A minibinder for the HMA domain of rat copper-transporting ATPase 1

A phenylalanine, set in a loop between a glycine and an aspartate, is the aromatic landmark of a site rich in acidic side chains. The site belongs to the target, a heavy-metal-associated (HMA) domain of copper-transporting ATPase 1 from Rattus norvegicus.

Target sequence: NSITITVEGMTCISCVRTIEQQIGKVNGVHHIKVSLEEKSATVIYNPKLQTPKTLQEAIDDMGFDAL

The binder is a minibinder of 94 residues that meets this surface with its first two helices.

Starting binder sequence: SAELRRRIERVRRKANTSARNFEEMPEDAPERQIEESLRWARRIYREIRLLAREAAGSPELRRMAEEIIRMARDLIPRIERRLERRRAERRASQ

Modelled complex:
Amino acid sequence: NSITITVEGMTCISCVRTIEQQIGKVNGVHHIKVSLEEKSATVIYNPKLQTPKTLQEAIDDMGFDAL
Amino acid sequence: SAELRRRIERVRRKANTSARNFEEMPEDAPERQIEESLRWARRIYREIRLLAREAAGSPELRRMAEEIIRMARDLIPRIERRLERRRAERRASQ
């Protein structure tokens, strides 16, 4: 499955790297690409292990707003 | 409660992110970027003010919320001053 999540609070390259590193190691995440310009994270994931809601909550827990 | 603590901790992390974003912001950042930063910091402040009301019965949670409120009260005027400076610079160059 793939989802694109709008993320508020990403204003710098270090934010992009942090999200990619932390979400990329989540069990069931196969790929993540974060776009600072689009203010979004696109996640390819195993739906048996993650859902849109759990991925959004993971981003929220990092100190951003996943919309 | 544990749910209220989790909500306050999430807002603390957002406040830390907001402060770091401002510290790392280039001096020549576009006005639009500064405005977005201000809107988000103000939203964080409003959110923690509401949670502080819910935390009134817990001294620990109230102290946590008040700490975040202080962070936002310090940060917001700094963002406002930078925005006004950039607007003044734009006016002077016209």

All structures and changes in binding described here are the predictions of a computational model, and none is an experimental observation. Each variant is made from the best design so far, called the parent sequence, and is compared with it.

1. The replacement R10→P falls in helix 1 of the binder, where the arginine forms a salt bridge with target D61. Following this change, the complex is predicted to be far less stable, and the starting design remains the parent sequence. The model finds no reliable placement for the variant. Proline has neither a positive charge nor the backbone NH needed for helical hydrogen bonding, so the cost may come from the lost ion pair, a distorted helix, or both.

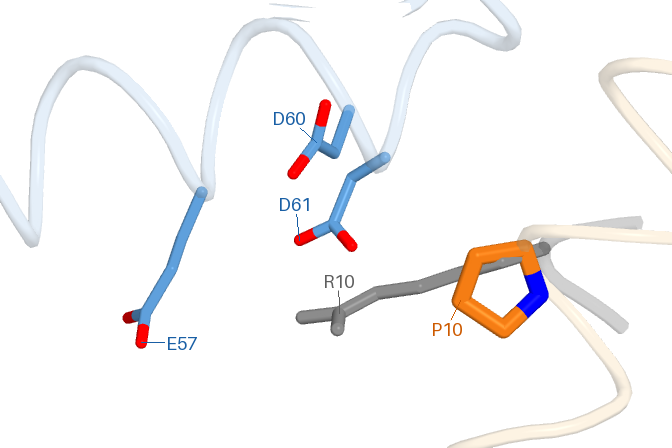
R10→P, with the old binder side chain in gray, the new one in orange and target residues E57, D60 and D61 in blue. Here and below, any dashes link polar atoms that lie close in one sampled model; only those that persist from model to model count as bonds in the text.

2. One turn along the same helix, R13→P replaces an arginine that forms a salt bridge with target D61 and a hydrogen bond to its backbone. Given this replacement, the variant is expected to fall short of the parent sequence in binding, and it is set aside. Its bound geometry is uncertain. Proline can supply neither of the arginine's interactions and may also strain the helix.

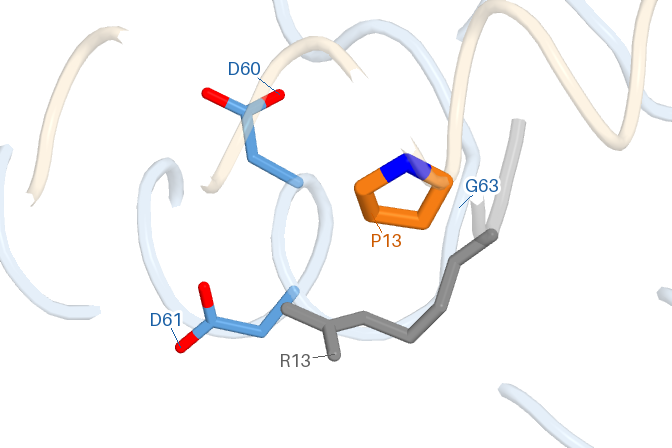
R13→P, shown with target D60, D61 and G63.

3. In binder helix 2, E36→Q exchanges a glutamate for its amide, at a position that forms a salt bridge with target K39. The substitution is roughly neutral with respect to predicted affinity, and the parent sequence keeps E36. The glutamine only grazes K39. The salt bridge therefore seems to contribute little, as is common for surface ion pairs, whose attraction is largely offset by the cost of shedding water.

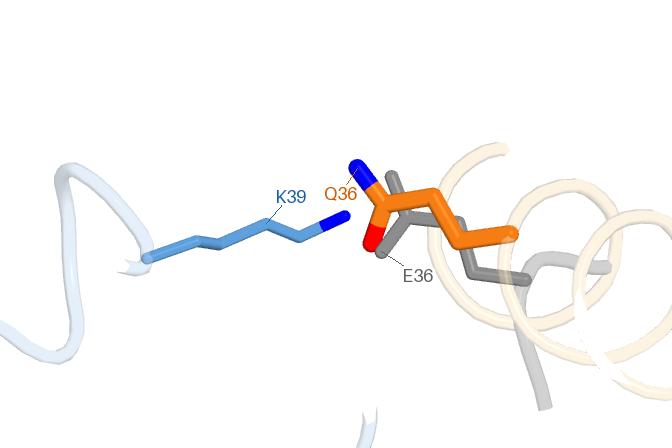
E36→Q, shown with target K39.

4. The replacement W40→Q concerns a tryptophan in binder helix 2 that lies against target E8, G9 and F64 and donates a hydrogen bond to D65. The likely effect, as computed, is that binding gets much weaker, so the tryptophan stays. No dependable arrangement of the complex emerges. Glutamine can also donate a hydrogen bond, which suggests that the missing feature is the broad indole ring, well suited to covering the exposed backbone at a glycine.

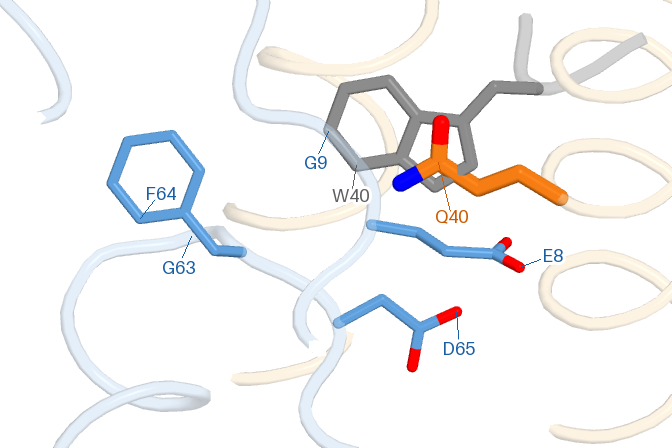
W40→Q, shown with target E8, G9, G63, F64 and D65.

5. With W40→E, a carboxylate takes the place of the same ring beside target E8, G9, F64 and D65. In terms of predicted binding, the variant is severely impaired, and it is not carried forward. The model cannot position it with confidence. Loss of the ring is probably sufficient explanation, although a negative charge near target E8 and D65 may add repulsion.

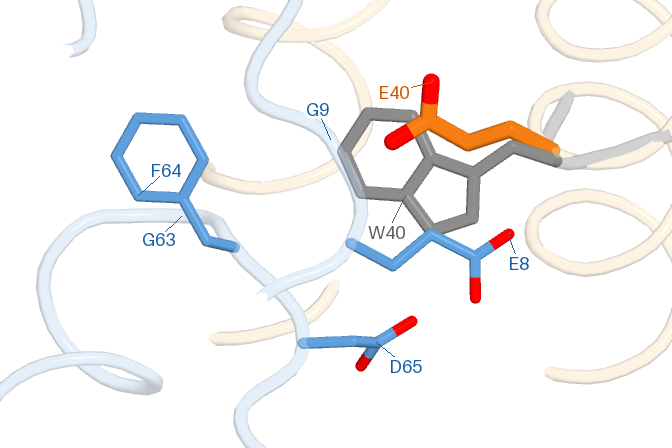
W40→E, with the variant laid onto the earlier design's pose beside target E8, G9, G63, F64 and D65.

6. The replacement R13→E reverses the charge of the helix 1 residue that engages both the side chain and the backbone of target D61. Following the reversal, the modelled complex is far less stable, and R13 is retained. The new contacts cannot be assigned reliably. The penalty is greater than with proline, plausibly because glutamate both removes an attraction and sets a like charge opposite D61.

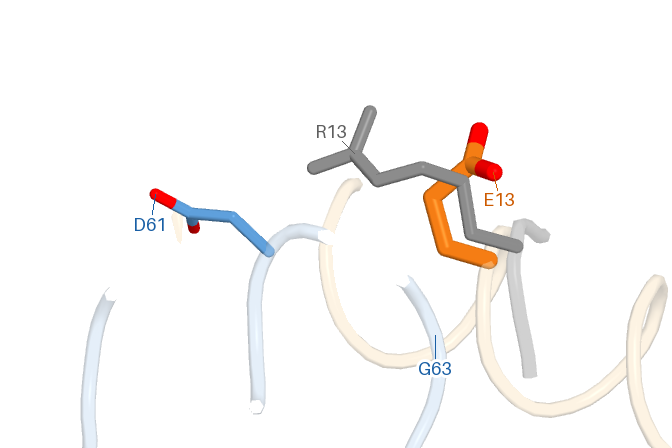
R13→E, shown with target D61 and G63.

7. In K14→H, the residue replaced is a helix 1 lysine that rests along target G63, F64 and D65 and forms a salt bridge with D65. Given histidine here, the variant is expected to bind less well than the parent sequence, which stands. Its position on the target is unresolved. Histidine is shorter than lysine and mostly uncharged at neutral pH, so it probably cannot maintain the ion pair.

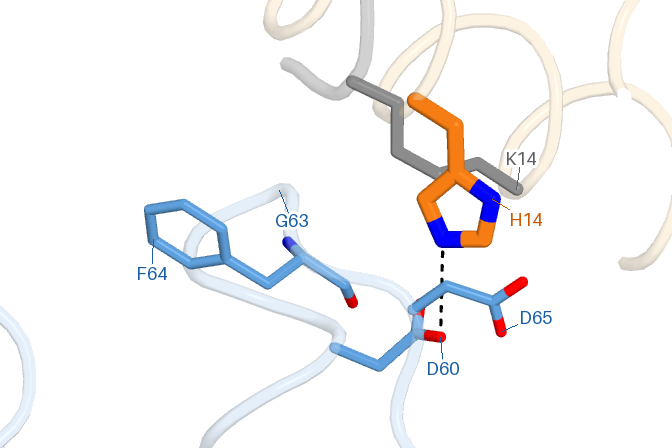
K14→H, shown with target D60, G63, F64 and D65.

8. The replacement R13→D puts the shorter acidic side chain where the binder's arginine pairs with target D61 and bonds to its backbone. This substitution greatly reduces predicted affinity and is discarded. The calculation settles on no clear binding mode. The agreement with R13→E supports charge repulsion as a cause, and aspartate's low helix propensity may contribute as well.

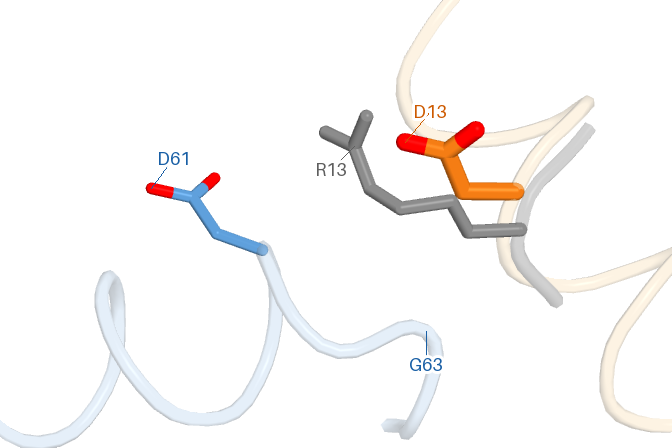
R13→D, shown with target D61 and G63.

9. With K14→R, one basic residue replaces another at the binder position that touches target G63 and F64 and pairs with D65. The computed effect is that binding gets much weaker, and the lysine is kept. There is no trustworthy structure to explain the result. Positive charge alone appears insufficient, and the wide guanidinium group may not fit a space that accepts the slender lysine.

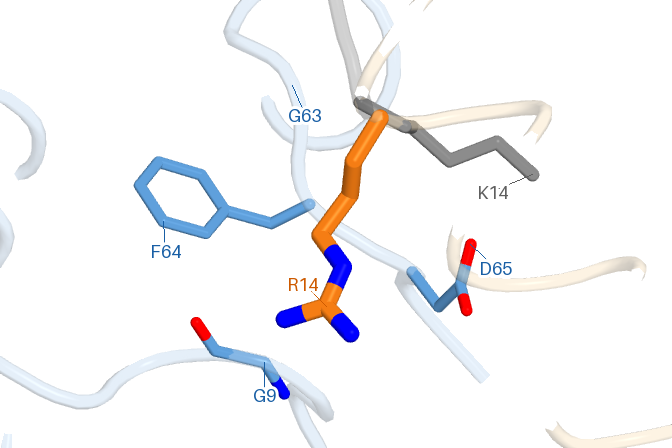
K14→R, shown with target G9, G63, F64 and D65.

10. The replacement Q33→H lies early in binder helix 2, where the glutamine makes only glancing contact with target T11. As to predicted binding, the variant is greatly improved, and it becomes the parent sequence. H33 sits against target L36, and the contacts of helix 1 shift too. Binder R10 trades its salt bridge with target D61 for bridges with D60 and D65, binder T17 moves its hydrogen bond from the backbone of target G63 to that of M62, and binder K14 loses contact with target F64. The flat imidazole probably offers the leucine a better surface than a flexible amide does, though some of the gain may come from the wider adjustment.

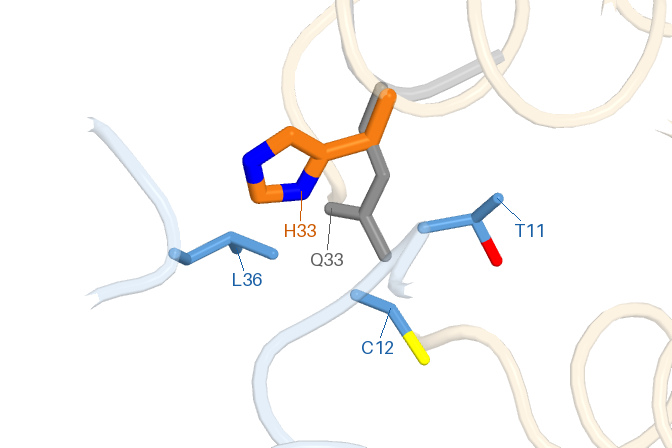
Q33→H, with the old binder laid onto the new pose beside target T11, C12 and L36.

11. In the parent sequence carrying H33, W40→N replaces the binder tryptophan, which now lies against target E8, G9 and D65. Following this replacement, the complex is computed to be far less stable, so W40 remains. The variant has no well-defined placement. Asparagine fares as glutamine and glutamate do, strengthening the inference that a smaller polar group cannot stand in for the ring.

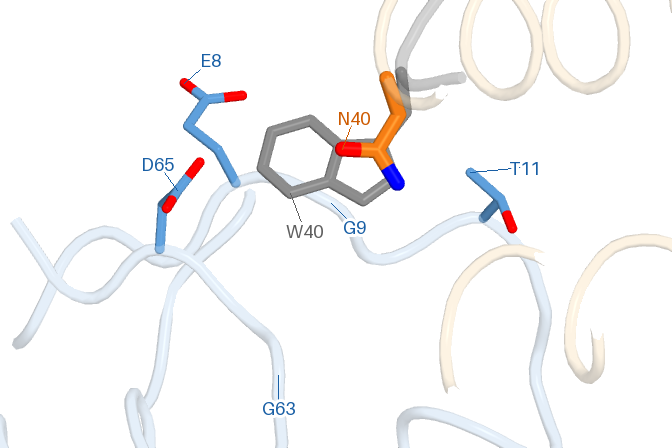
W40→N, shown with target E8, G9, T11, G63 and D65.

12. In helix 1, T17→L replaces a binder threonine that touches target G63 and F64 and forms a hydrogen bond to the backbone of M62. Given leucine, the variant is expected to fall short of the parent sequence in binding, and it is dropped. L17 still touches G63 and F64, but the hydrogen bond is gone. Also lost are the salt bridges from binder R13 to target D61 and from binder R43 to target E8, along with the contact of binder N21 with target C15. The larger side chain may hold the helices slightly out of position, compounding the loss of the hydroxyl.

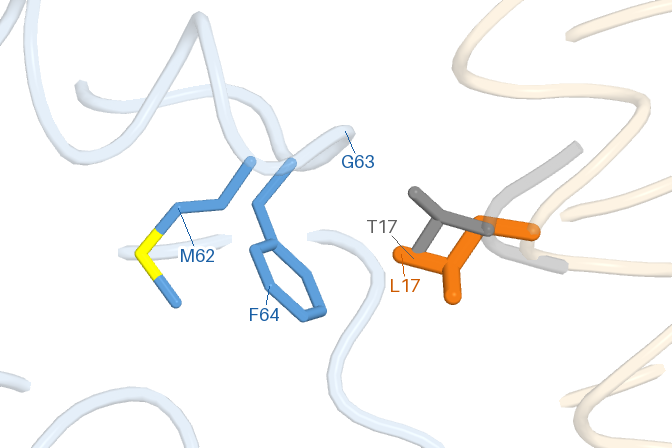
T17→L, shown with target M62, G63 and F64.

13. The replacement K14→R is now made alongside H33, in a binder whose lysine touches target G63 and forms a salt bridge with D65. The substitution sharply reduces modelled affinity, and the parent sequence is unchanged. Again no credible docking is found. A similar outcome in both backgrounds suggests that the shape of the charged group matters at this position.

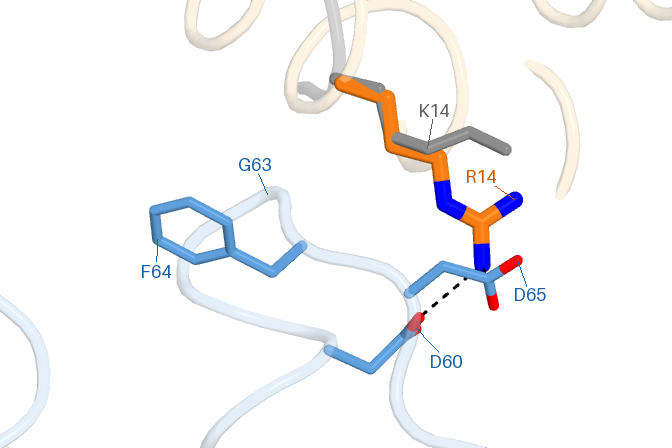
K14→R, shown with target D60, G63, F64 and D65.

14. With K14→H in the same parent sequence, an imidazole replaces the lysine that meets target G63 and D65. The likely effect, by prediction, is that binding gets much weaker, and K14 stays. The bound arrangement is uncertain, so contacts do not explain why the drop is steeper than in the starting design. Histidine presumably still lacks the reach and charge to pair with D65.

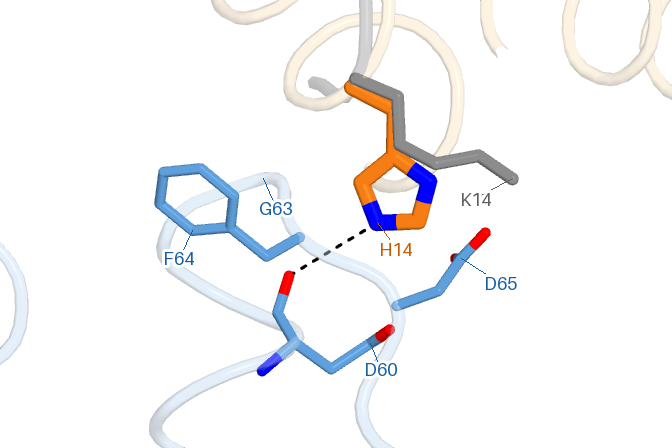
K14→H, shown with target D60, G63, F64 and D65.

15. The replacement A29→E sits in the loop between binder helices 1 and 2, where the alanine has no persistent contact with the target. In predicted binding the variant is improved, and it becomes the parent sequence, carrying both E29 and H33. The glutamate lies against target C12 and I13 and forms a hydrogen bond to the backbone of I13. Binder H33 gains contact with I13, and binder S37 exchanges simple packing against target T11 for a hydrogen bond. In helix 1, R13 gains packing against target D61 while R10 loses its packing against D60. Target I13 lies at the start of a helix, where free backbone NH groups tend to welcome a carboxylate, which may explain why an acid suits this spot.

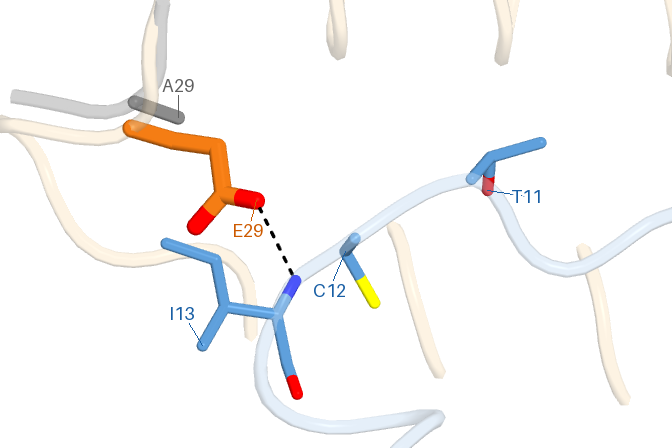
A29→E, shown with target T11, C12 and I13.

16. In binder helix 1, E9→L replaces a glutamate that makes no sustained contact with the target. Following this change, the complex is predicted to be about equally stable, and the parent sequence keeps E9. The leucine does not engage the target either, which probably accounts for its lack of effect.

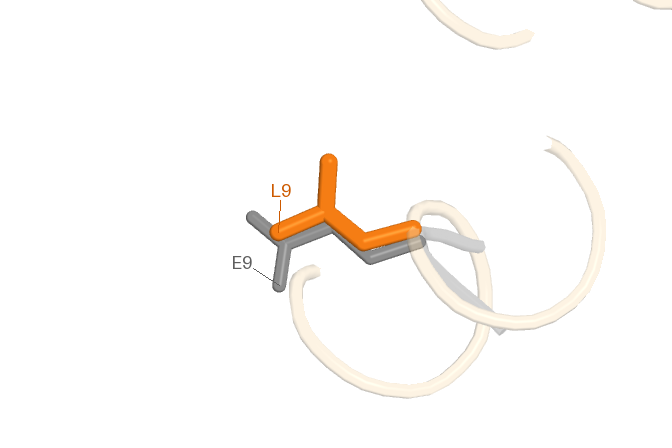
E9→L, with no target residue close enough to be drawn.

The best design overall carries Q33→H and A29→E. It is predicted to bind far better than the starting design, and its interface is modelled with confidence.

Final binder sequence: SAELRRRIERVRRKANTSARNFEEMPEDEPERHIEESLRWARRIYREIRLLAREAAGSPELRRMAEEIIRMARDLIPRIERRLERRRAERRASQ

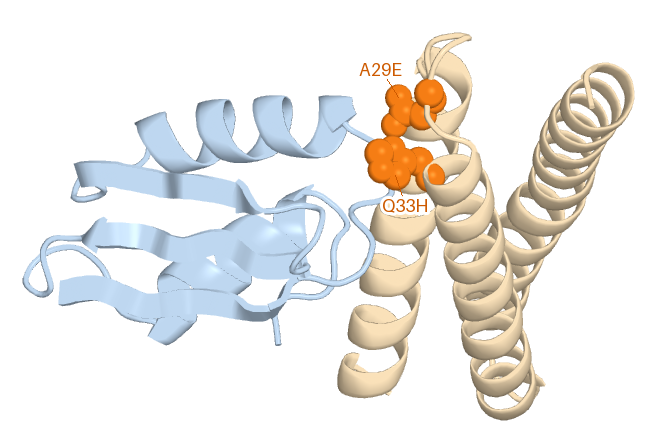
The whole final complex, with the target in pale blue, the binder in pale orange and the side chains that differ from the start, E29 and H33, as orange spheres.

The predictions favor a binder that presents positive charge from helix 1 to target D60, D61 and D65, through arginines at positions 10 and 13 and specifically a lysine at 14. Beside them, a small hydroxyl-bearing side chain at binder position 17 suits the backbone of target M62 while fitting against G63 and F64. On helix 2, position 40 calls for the broad ring of tryptophan over target E8, G9, T11 and D65. Binder N21, S37 and R43 also meet the target, but no variant tests them.

Around the target's cysteine-bearing loop, the predictions favor histidine at binder position 33, against target I13 and L36, and glutamate at binder position 29, within reach of the I13 backbone. The charges of binder E9 and E36 appear to matter little. The replacements to avoid, on the computed evidence, are proline at binder position 10 or 13, an acid at 13, arginine or histidine at 14, leucine at 17, and a smaller polar or acidic side chain at 40.